# Side-chain requirements of a minibinder against the LOX-1 lectin domain

A phenylalanine on an accessible β-strand lies at the heart of this site on the C-type lectin domain of human oxidized low-density lipoprotein receptor 1 (LOX-1), offering both a backbone to pair with and a ring to pack against. Variants of a 66-residue minibinder were compared at this site.

Target sequence: HGENCYLFSSGSFNWEKSQEKCLSLDAKLLKINSTADLDFIQQAISYSSFPFWMGLSRRNPSYPWLWEDGSPLMPHLFRVRGAVSQTYPSGTCAYIQRGAVYAENCILAAFSICQ

Starting binder sequence: MPKKKILVFEEEEESFDDARLFALEMLGASDPAELKRKLREQGIQLRSRKGRVYSVEDDGTFKLVQ

Computed backbone of the complex, before any changes:
Amino acid sequence: HGENCYLFSSGSFNWEKSQEKCLSLDAKLLKINSTADLDFIQQAISYSSFPFWMGLSRRNPSYPWLWEDGSPLMPHLFRVRGAVSQTYPSGTCAYIQRGAVYAENCILAAFSICQ
Amino acid sequence: MPKKKILVFEEEEESFDDARLFALEMLGASDPAELKRKLREQGIQLRSRKGRVYSVEDDGTFKLVQ
Repeated sequence: HGENCYLFSSGSFNWEKSQEKCLSLDAKLLKINSTADLDFIQQAISYSSFPFWMGLSRRNPSYPWLWEDGSPLMPHLFRVRGAVSQTYPSGTCAYIQRGAVYAENCILAAFSICQ
Repeated sequence: MPKKKILVFEEEEESFDDARLFALEMLGASDPAELKRKLREQGIQLRSRKGRVYSVEDDGTFKLVQ
């Protein structure tokens, strides 16, 4: 289904494993390209308390947030909250939970959204 | 084309209970009959990681569809 489907996966894995799990479904971790995409995802998880990894990461705070395809996070799309000043050996990754996007150590576990 | 939602769960889990609880929370359903109705109304597919498609009965039982 690729670009026309969002896959909401249970199963708590770190970011890299979550990426592999999406690939096994012939998909990639979520990329949000527009406010409409963001609104759809926020609505889709509105009843949920689960954190979901997306395909956004950075090496450390001095680097831009990049999607898996290398494109940068659009500056006005959403604000990344959480551990935005921390430097982790495995990098910093973004998850969405209860309608907000958070930065966290990529080795922590969360559910995932693939597309 | 409108975006579709698919809920994916791990088959290696020994029970469908975890998958059912995940689906119930994602859809804000309080019981399996409500879950079944919402899945149908919203066109949401339940799929295992191995690609098998399931439906949910009113009693919460998962039935293999494909």

All structures were predicted computationally, and all outcomes came from evaluating their interfaces rather than from measurement.

In the starting model, binder residues Lys4, Ile6 and Val8 formed backbone hydrogen bonds with target Asn4, Tyr6, Phe8 and Ser10. Alongside this strand, the binder's first helix laid Phe22, Glu25 and Met26 over an aromatic patch comprising target Phe8, Phe50, Phe52 and Phe111. Each variant was made from, and compared with, the best design so far, termed the working design.

## The loops flanking the site

The Glu10→Pro mutation replaced a binder loop residue that only grazed target Ser10, Gly11, Phe13 and Lys21. What it did, essentially, was leave predicted binding as it was, and it was not retained. Proline kept just a faint contact with target Ser10, suggesting that the glutamate had contributed little.

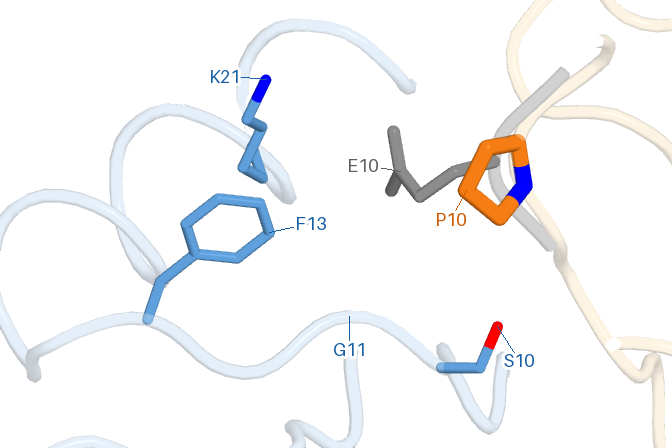
Glu10→Pro near target Ser10, Gly11, Phe13 and Lys21, with the old side chain gray, the new one orange and target residues blue. The close-ups each come from a single predicted structure, whose polar contacts are dashed; only those that persist from model to model count as bonds in the text.

Glu25→Asp shortened a helix residue that lay against target Ser48 and Phe50 and hydrogen-bonded to Ser49. This likely made the modelled binder neither tighter nor looser, so glutamate stayed. Aspartate preserved the packing and the bond to the target Ser49 backbone, while exchanging the other Ser49 bond for one to Ser48, apparently an even trade.

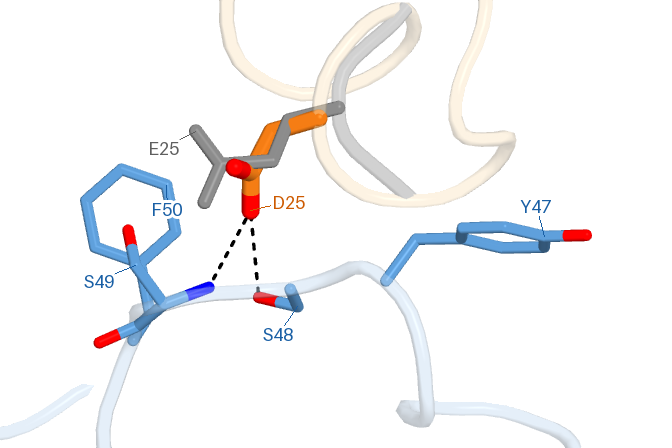
Glu25→Asp beside target Tyr47, Ser48, Ser49 and Phe50.

Lys3→Arg altered a loop residue resting on target Asn4, Tyr6 and Phe40. For this variant, binding was expected to be stronger than the working design's, and the mutation was carried forward. Arginine packed against target Tyr6, Ala36 and Phe40 and formed a salt bridge with Asp37. Its broad guanidinium group probably suited a surface where an acid adjoins aromatic rings.

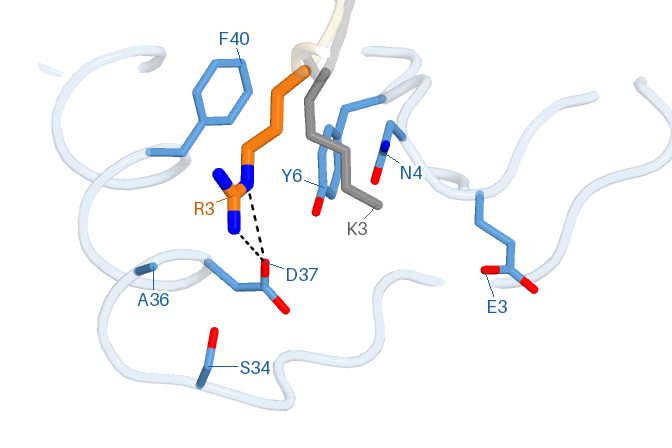
Lys3→Arg among target Asn4, Tyr6, Ala36, Asp37 and Phe40.

## The binder's strands and amino terminus

Lys4→Asn, Leu27→Val and Arg47→Phe were introduced together. Binder Lys4 had paired with target Asn4 and Tyr6 and touched Cys5, whereas binder Leu27 only brushed target Tyr47 and binder Arg47 had no consistent partner. Their effect was to reduce predicted binding greatly, and the variant was set aside. The binder could no longer be placed reliably on the target, so no particular contact or mutation could be blamed.

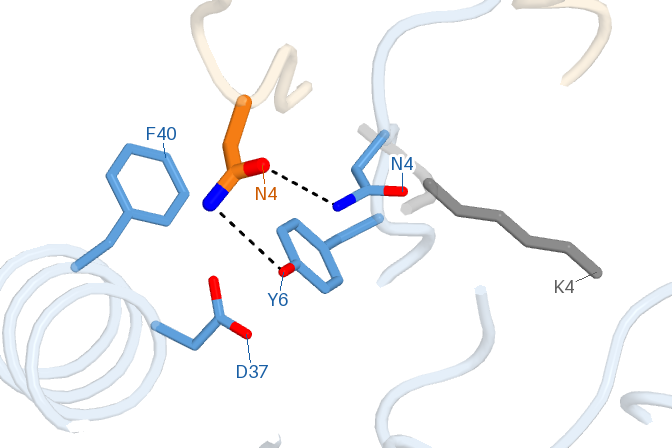
Lys4→Asn, with the old binder laid onto the new pose, near target Asn4, Tyr6, Asp37 and Phe40.

Arg47→Tyr changed that same second-strand arginine alone. It likely made the binder far looser in prediction, and arginine was kept. Again no dependable binding arrangement emerged. Since the arginine had lacked a stable target contact, the interface did not explain the loss; an aromatic ring here may have disturbed the binder's own structure or its docking.

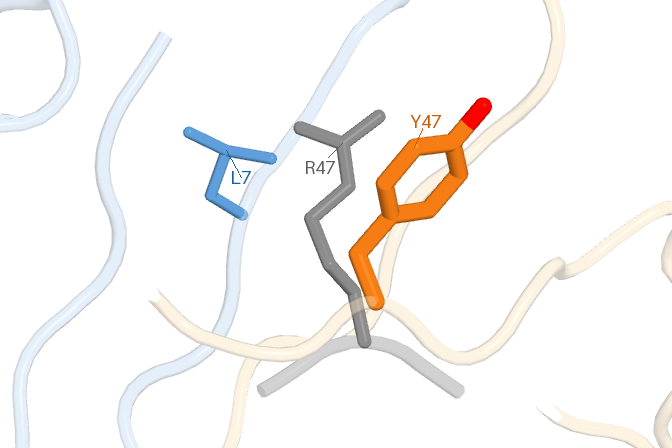
Arg47→Tyr near target Leu7.

Met1→Thr was paired with Arg3→Ile. The methionine's backbone had bonded to target Asn4, and the arginine had engaged target Tyr6, Ala36, Asp37 and Phe40. Binding was expected to be weaker than the working design's, and neither mutation was adopted. Threonine kept the backbone bond, and isoleucine touched target Asn4, Tyr6 and Phe40 but could form no salt bridge. Losing that charge pair was a plausible cause, although the two mutations were not separated.

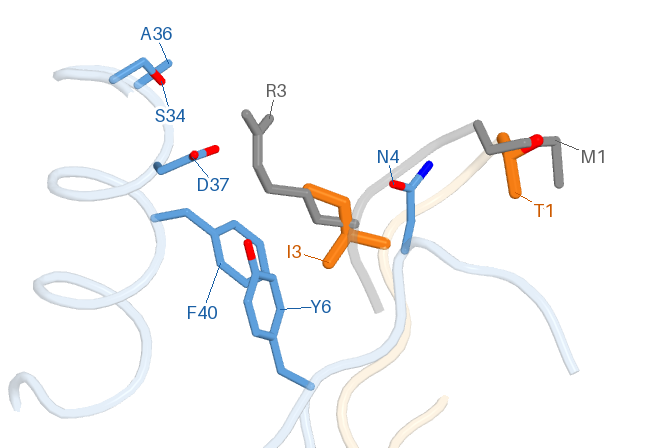
Arg3→Ile and Met1→Thr near target Asn4, Tyr6, Asp37 and Phe40.

Met1→Ser and Lys5→Ile changed the terminal residue bonded to target Asn4 and a strand residue lying on target Phe8, Phe40 and Ala44. What the pair did was boost predicted binding, and both entered the working design. Serine added a second hydrogen bond to target Asn4, while isoleucine covered the same nonpolar surface as lysine without bringing a charge to it. Either could have helped, as could a new salt bridge between binder Glu10 and target Lys21.

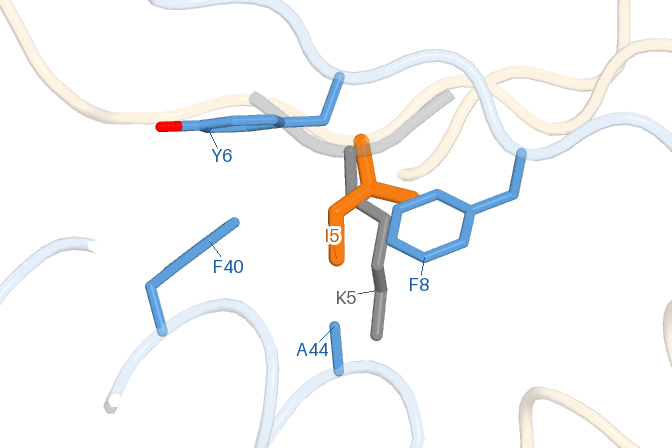
Lys5→Ile against target Tyr6, Phe8, Phe40 and Ala44.

## The binder's helix and the interface rim

Leu24→Met affected a helix position with no lasting target contact. The modelled binder was likely neither tighter nor looser for it, and the working design stood. Methionine found no partner either, consistent with a position outside the binding face.

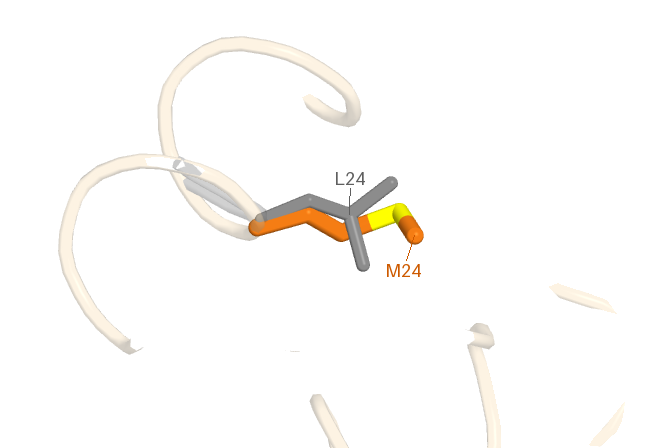
Leu24→Met, with no target residue close enough to be drawn.

Glu25→Asn removed the charge from the residue contacting target Ser48, Ser49 and Phe50. Expected binding was on par with the working design's, and the mutation was not kept. Asparagine lost the bonds to target Ser49, gained one to Ser48 and still lay against Ser48 and Phe50. A negative charge therefore seemed unnecessary here.

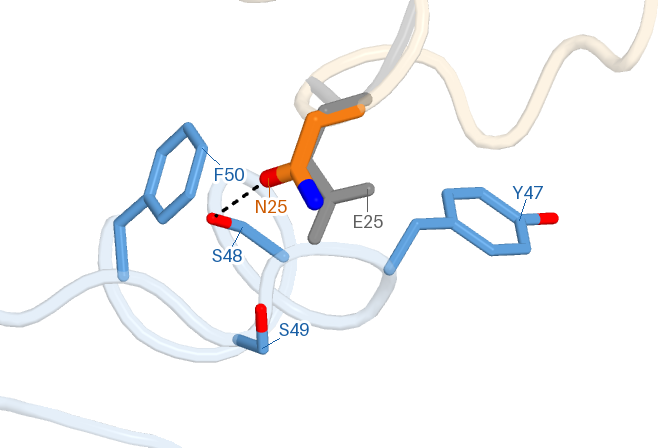
Glu25→Asn beside target Tyr47, Ser48, Ser49 and Phe50.

Glu14→Met, Leu24→Met and Arg49→Asp were combined. Of the old residues, only Arg49 had consistently met the target, hydrogen-bonding to its Ser9, Ser24 and Lys21 backbone and packing against its Lys21 and Leu25, which brought two positive charges close together. The combination raised predicted binding, and all three mutations were carried forward.

Binder Asp49 now formed a salt bridge with target Lys21, and binder Met14 settled against target Ser10, while binder Met24 remained unengaged. Turning repulsion into attraction was a likely explanation, but the added packing may also have counted. Only Leu24→Met had been examined alone, without evident effect.

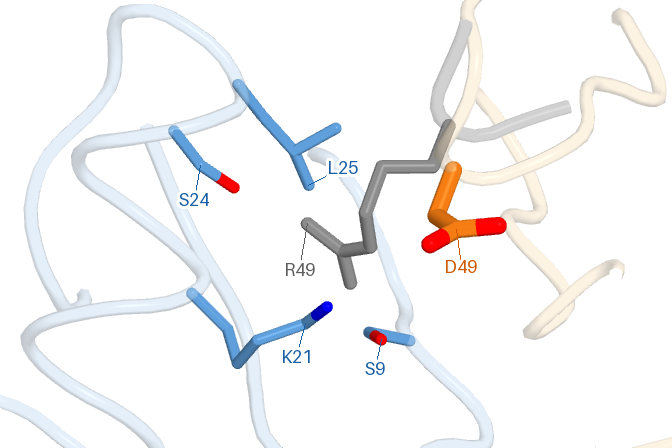
Arg49→Asp near target Ser9, Lys21, Ser24 and Leu25.

Asp31→Ser changed a loop residue that made no regular contact with the target. It likely left the binder neither tighter nor looser in the model and was not taken up. Serine also stayed clear of the target, so this charge appeared to matter little.

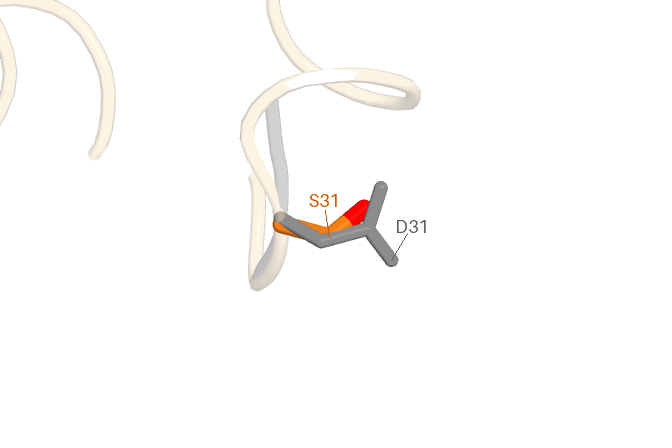
Asp31→Ser, with no target residue near enough to show.

Leu27→Arg and Gly28→Phe replaced two residues at the end of the helix that had only skimmed target Tyr47. For this variant, expected binding was weaker than the working design's, and both were discarded. Arginine bonded to the backbone of target Ala44 and phenylalanine packed against target Tyr47, but other contacts lapsed, including that of binder Met26 with target Phe50. The extra bulk may have shifted the helix, or the loop may have needed glycine's flexibility.

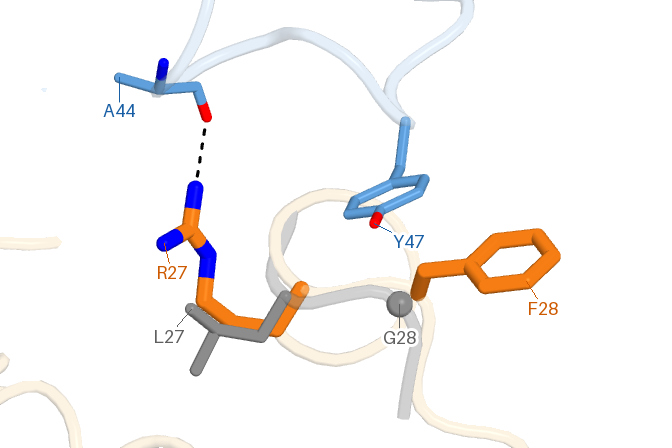
Leu27→Arg and Gly28→Phe beside target Ala44 and Tyr47.

## The paired strand and the aromatic patch

Lys4→Val, Ile6→Arg and Glu10→Thr came together. The first two positions had paired with the target backbone and between them covered its Cys5 and Leu7; the glutamate had touched target Gly11 and Phe13 and formed a salt bridge with Lys21. The net effect was to leave predicted binding unchanged, and none was retained. Valine and arginine reproduced the strand contacts, as suits positions acting largely through their backbones. Threonine bonded to the backbone of target Gly11, so the lost salt bridge was either minor or compensated.

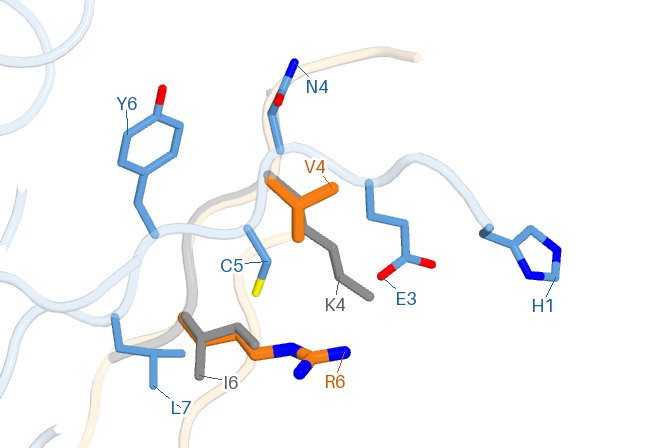
Ile6→Arg and Lys4→Val along target Asn4, Cys5, Tyr6 and Leu7.

Leu7→Trp enlarged a binder strand residue that rested on target Phe8. This likely made the modelled binder much looser, and leucine was kept. Tryptophan still touched target Phe8, but contacts shifted along both strand and helix, with binder Val8 leaving target Ser9 and binder Glu25 losing a bond to target Ser49. The indole was probably too large to fit without displacing its neighbours.

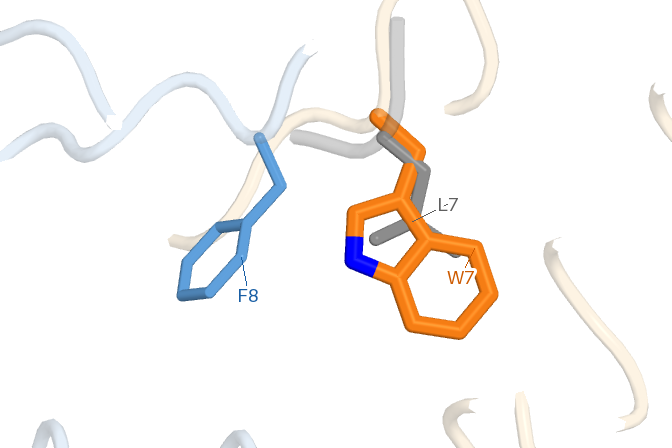
Leu7→Trp against target Phe8.

Ile6→Asn put a polar residue where isoleucine had covered target Cys5 and Leu7 and paired with Tyr6 and Phe8. Binding was expected to match the working design's, which stayed as it was. Asparagine gave up target Cys5 but preserved the other interactions. As with arginine here, backbone pairing seemed to matter more than side-chain identity.

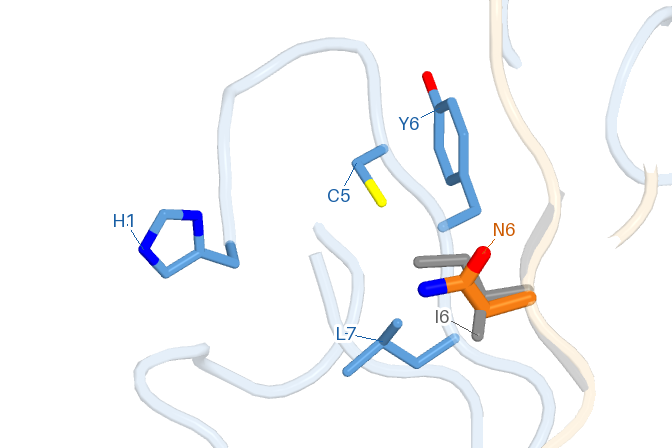
Ile6→Asn near target His1, Cys5, Tyr6 and Leu7.

Ser1→Thr, Phe22→Ser and Arg47→Ser spanned three regions. In the working design, the serine bonded to target Asn4, the phenylalanine lay on target Ser10, Phe50 and Phe111, and the arginine now hydrogen-bonded to target His1. What these mutations did was reduce predicted binding, and they were dropped. Binder Thr1 kept its backbone bond, Ser47 had no stable partner, and Ser22 made only a hydrogen bond to target Ser10. Lost aromatic packing was the most plausible cause, though it was not isolated.

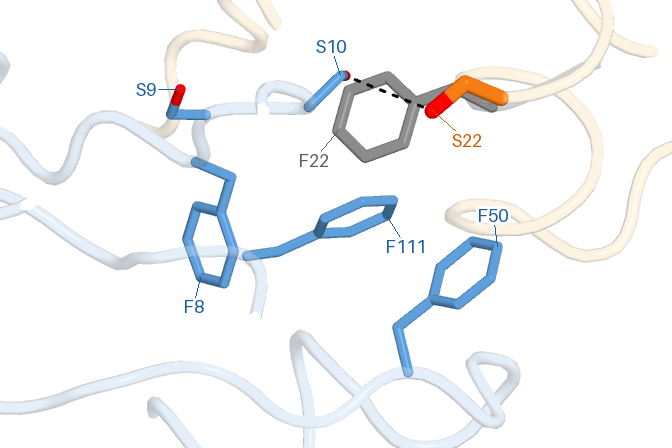
Phe22→Ser among target Phe8, Ser9, Ser10, Phe50 and Phe111.

Val8→Tyr was combined with Glu25→Tyr. The valine had paired with target Phe8 and Ser10 and touched Leu7 and Ser9, while the glutamate had engaged target Ser48, Ser49 and Phe50. The pair likely produced a looser binder in prediction and was not carried forward. Binder Tyr8 kept the pairing and reached target Leu25, but binder Tyr25 retained only target Phe50, and binder Leu7 lost contact with target Phe8. Either the missing hydrogen bonds to the serines or crowding along the strand could have been responsible.

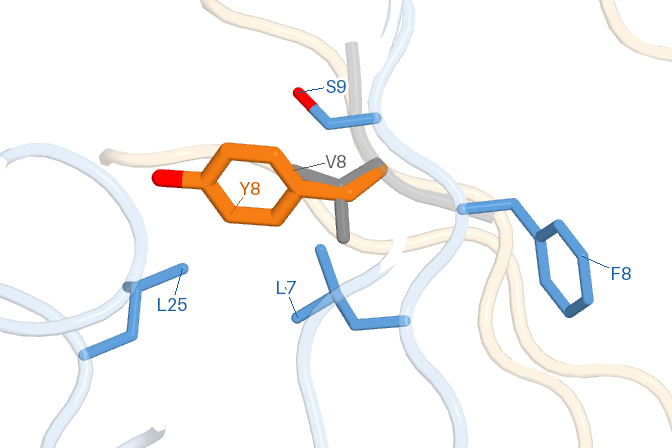
Val8→Tyr beside target Leu7, Phe8, Ser9 and Leu25.

Ser1→Met, Ile5→Leu and Met14→Asp altered residues contacting, respectively, target Asn4, the Phe8 and Phe40 rings, and Ser10. Expected binding was slightly weaker than the working design's, so none was adopted. Methionine kept the terminal backbone bond, leucine exchanged target Phe40 for Ala44, and aspartate disengaged from target Ser10. Binder Leu7 also slipped off target Phe8. Several small packing changes may have added up.

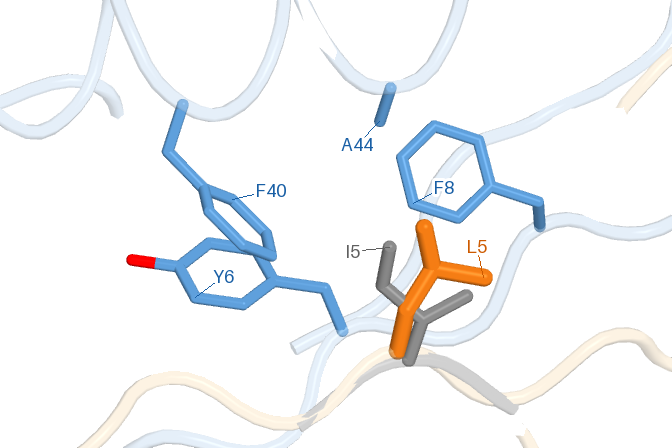
Ile5→Leu near target Tyr6, Phe8, Phe40 and Ala44.

Met14→Leu changed only the loop residue lying against target Ser10. In essence it left predicted binding where it was, and methionine stayed. Leucine scarcely reached target Ser10, and binder Val8 lost a hydrogen bond to that residue, suggesting that close packing from position 14 was not essential.

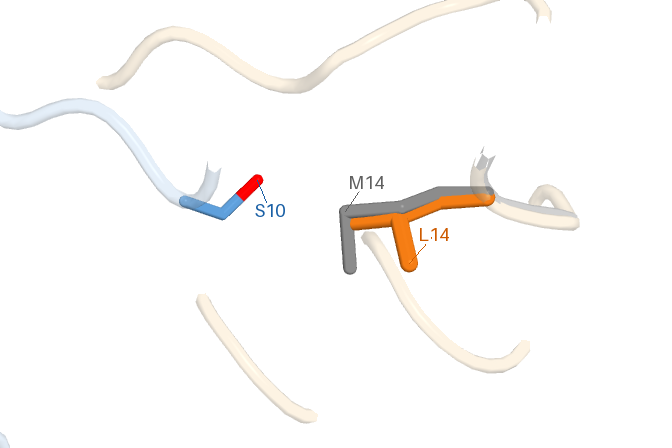
Met14→Leu beside target Ser10.

## The interface as a whole

The best design overall carried Met1→Ser, Lys3→Arg, Lys5→Ile, Glu14→Met, Leu24→Met and Arg49→Asp. It was predicted to bind far better than the starting design, and its interface was modelled with confidence.

Final binder sequence: SPRKIILVFEEEEMSFDDARLFAMEMLGASDPAELKRKLREQGIQLRSDKGRVYSVEDDGTFKLVQ

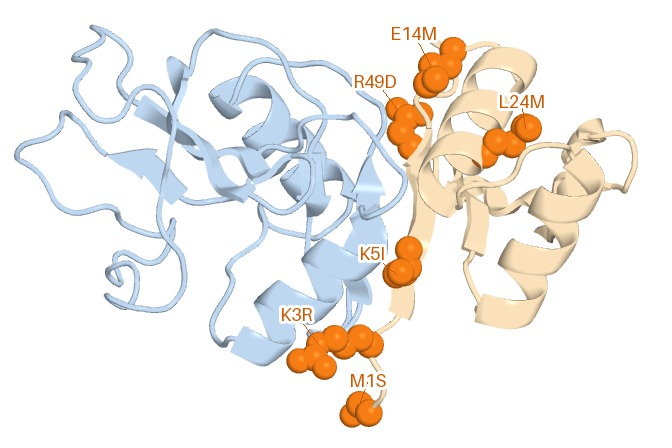
The final complex, with the target pale blue, the binder pale orange and side chains that differ from the start as orange spheres.

The predictions favored a binder that paired with the target strand through the backbones of positions 4, 6 and 8, with considerable side-chain freedom at position 6. Around target Phe8, they favored moderately sized hydrophobic residues, namely binder Ile5 and Leu7, with binder Phe22 and Met26 covering the adjoining aromatic patch. At the edges they favored complementary charges: arginine at binder position 3 opposite target Asp37, the only gain traced to a single mutation, and probably aspartate at position 49 opposite target Lys21. Binder position 25 accepted glutamate, aspartate or asparagine, each hydrogen-bonding to target Ser48 or Ser49, while positions 10, 24 and 31 tolerated the substitutions examined.

The predictions most strongly disfavored tryptophan at binder position 7 and an aromatic residue at position 47. Less certainly, because the evidence came from combined mutations, they also argued against removing binder Arg3 or Phe22, placing tyrosines at positions 8 and 25, and adding bulk at positions 27 and 28.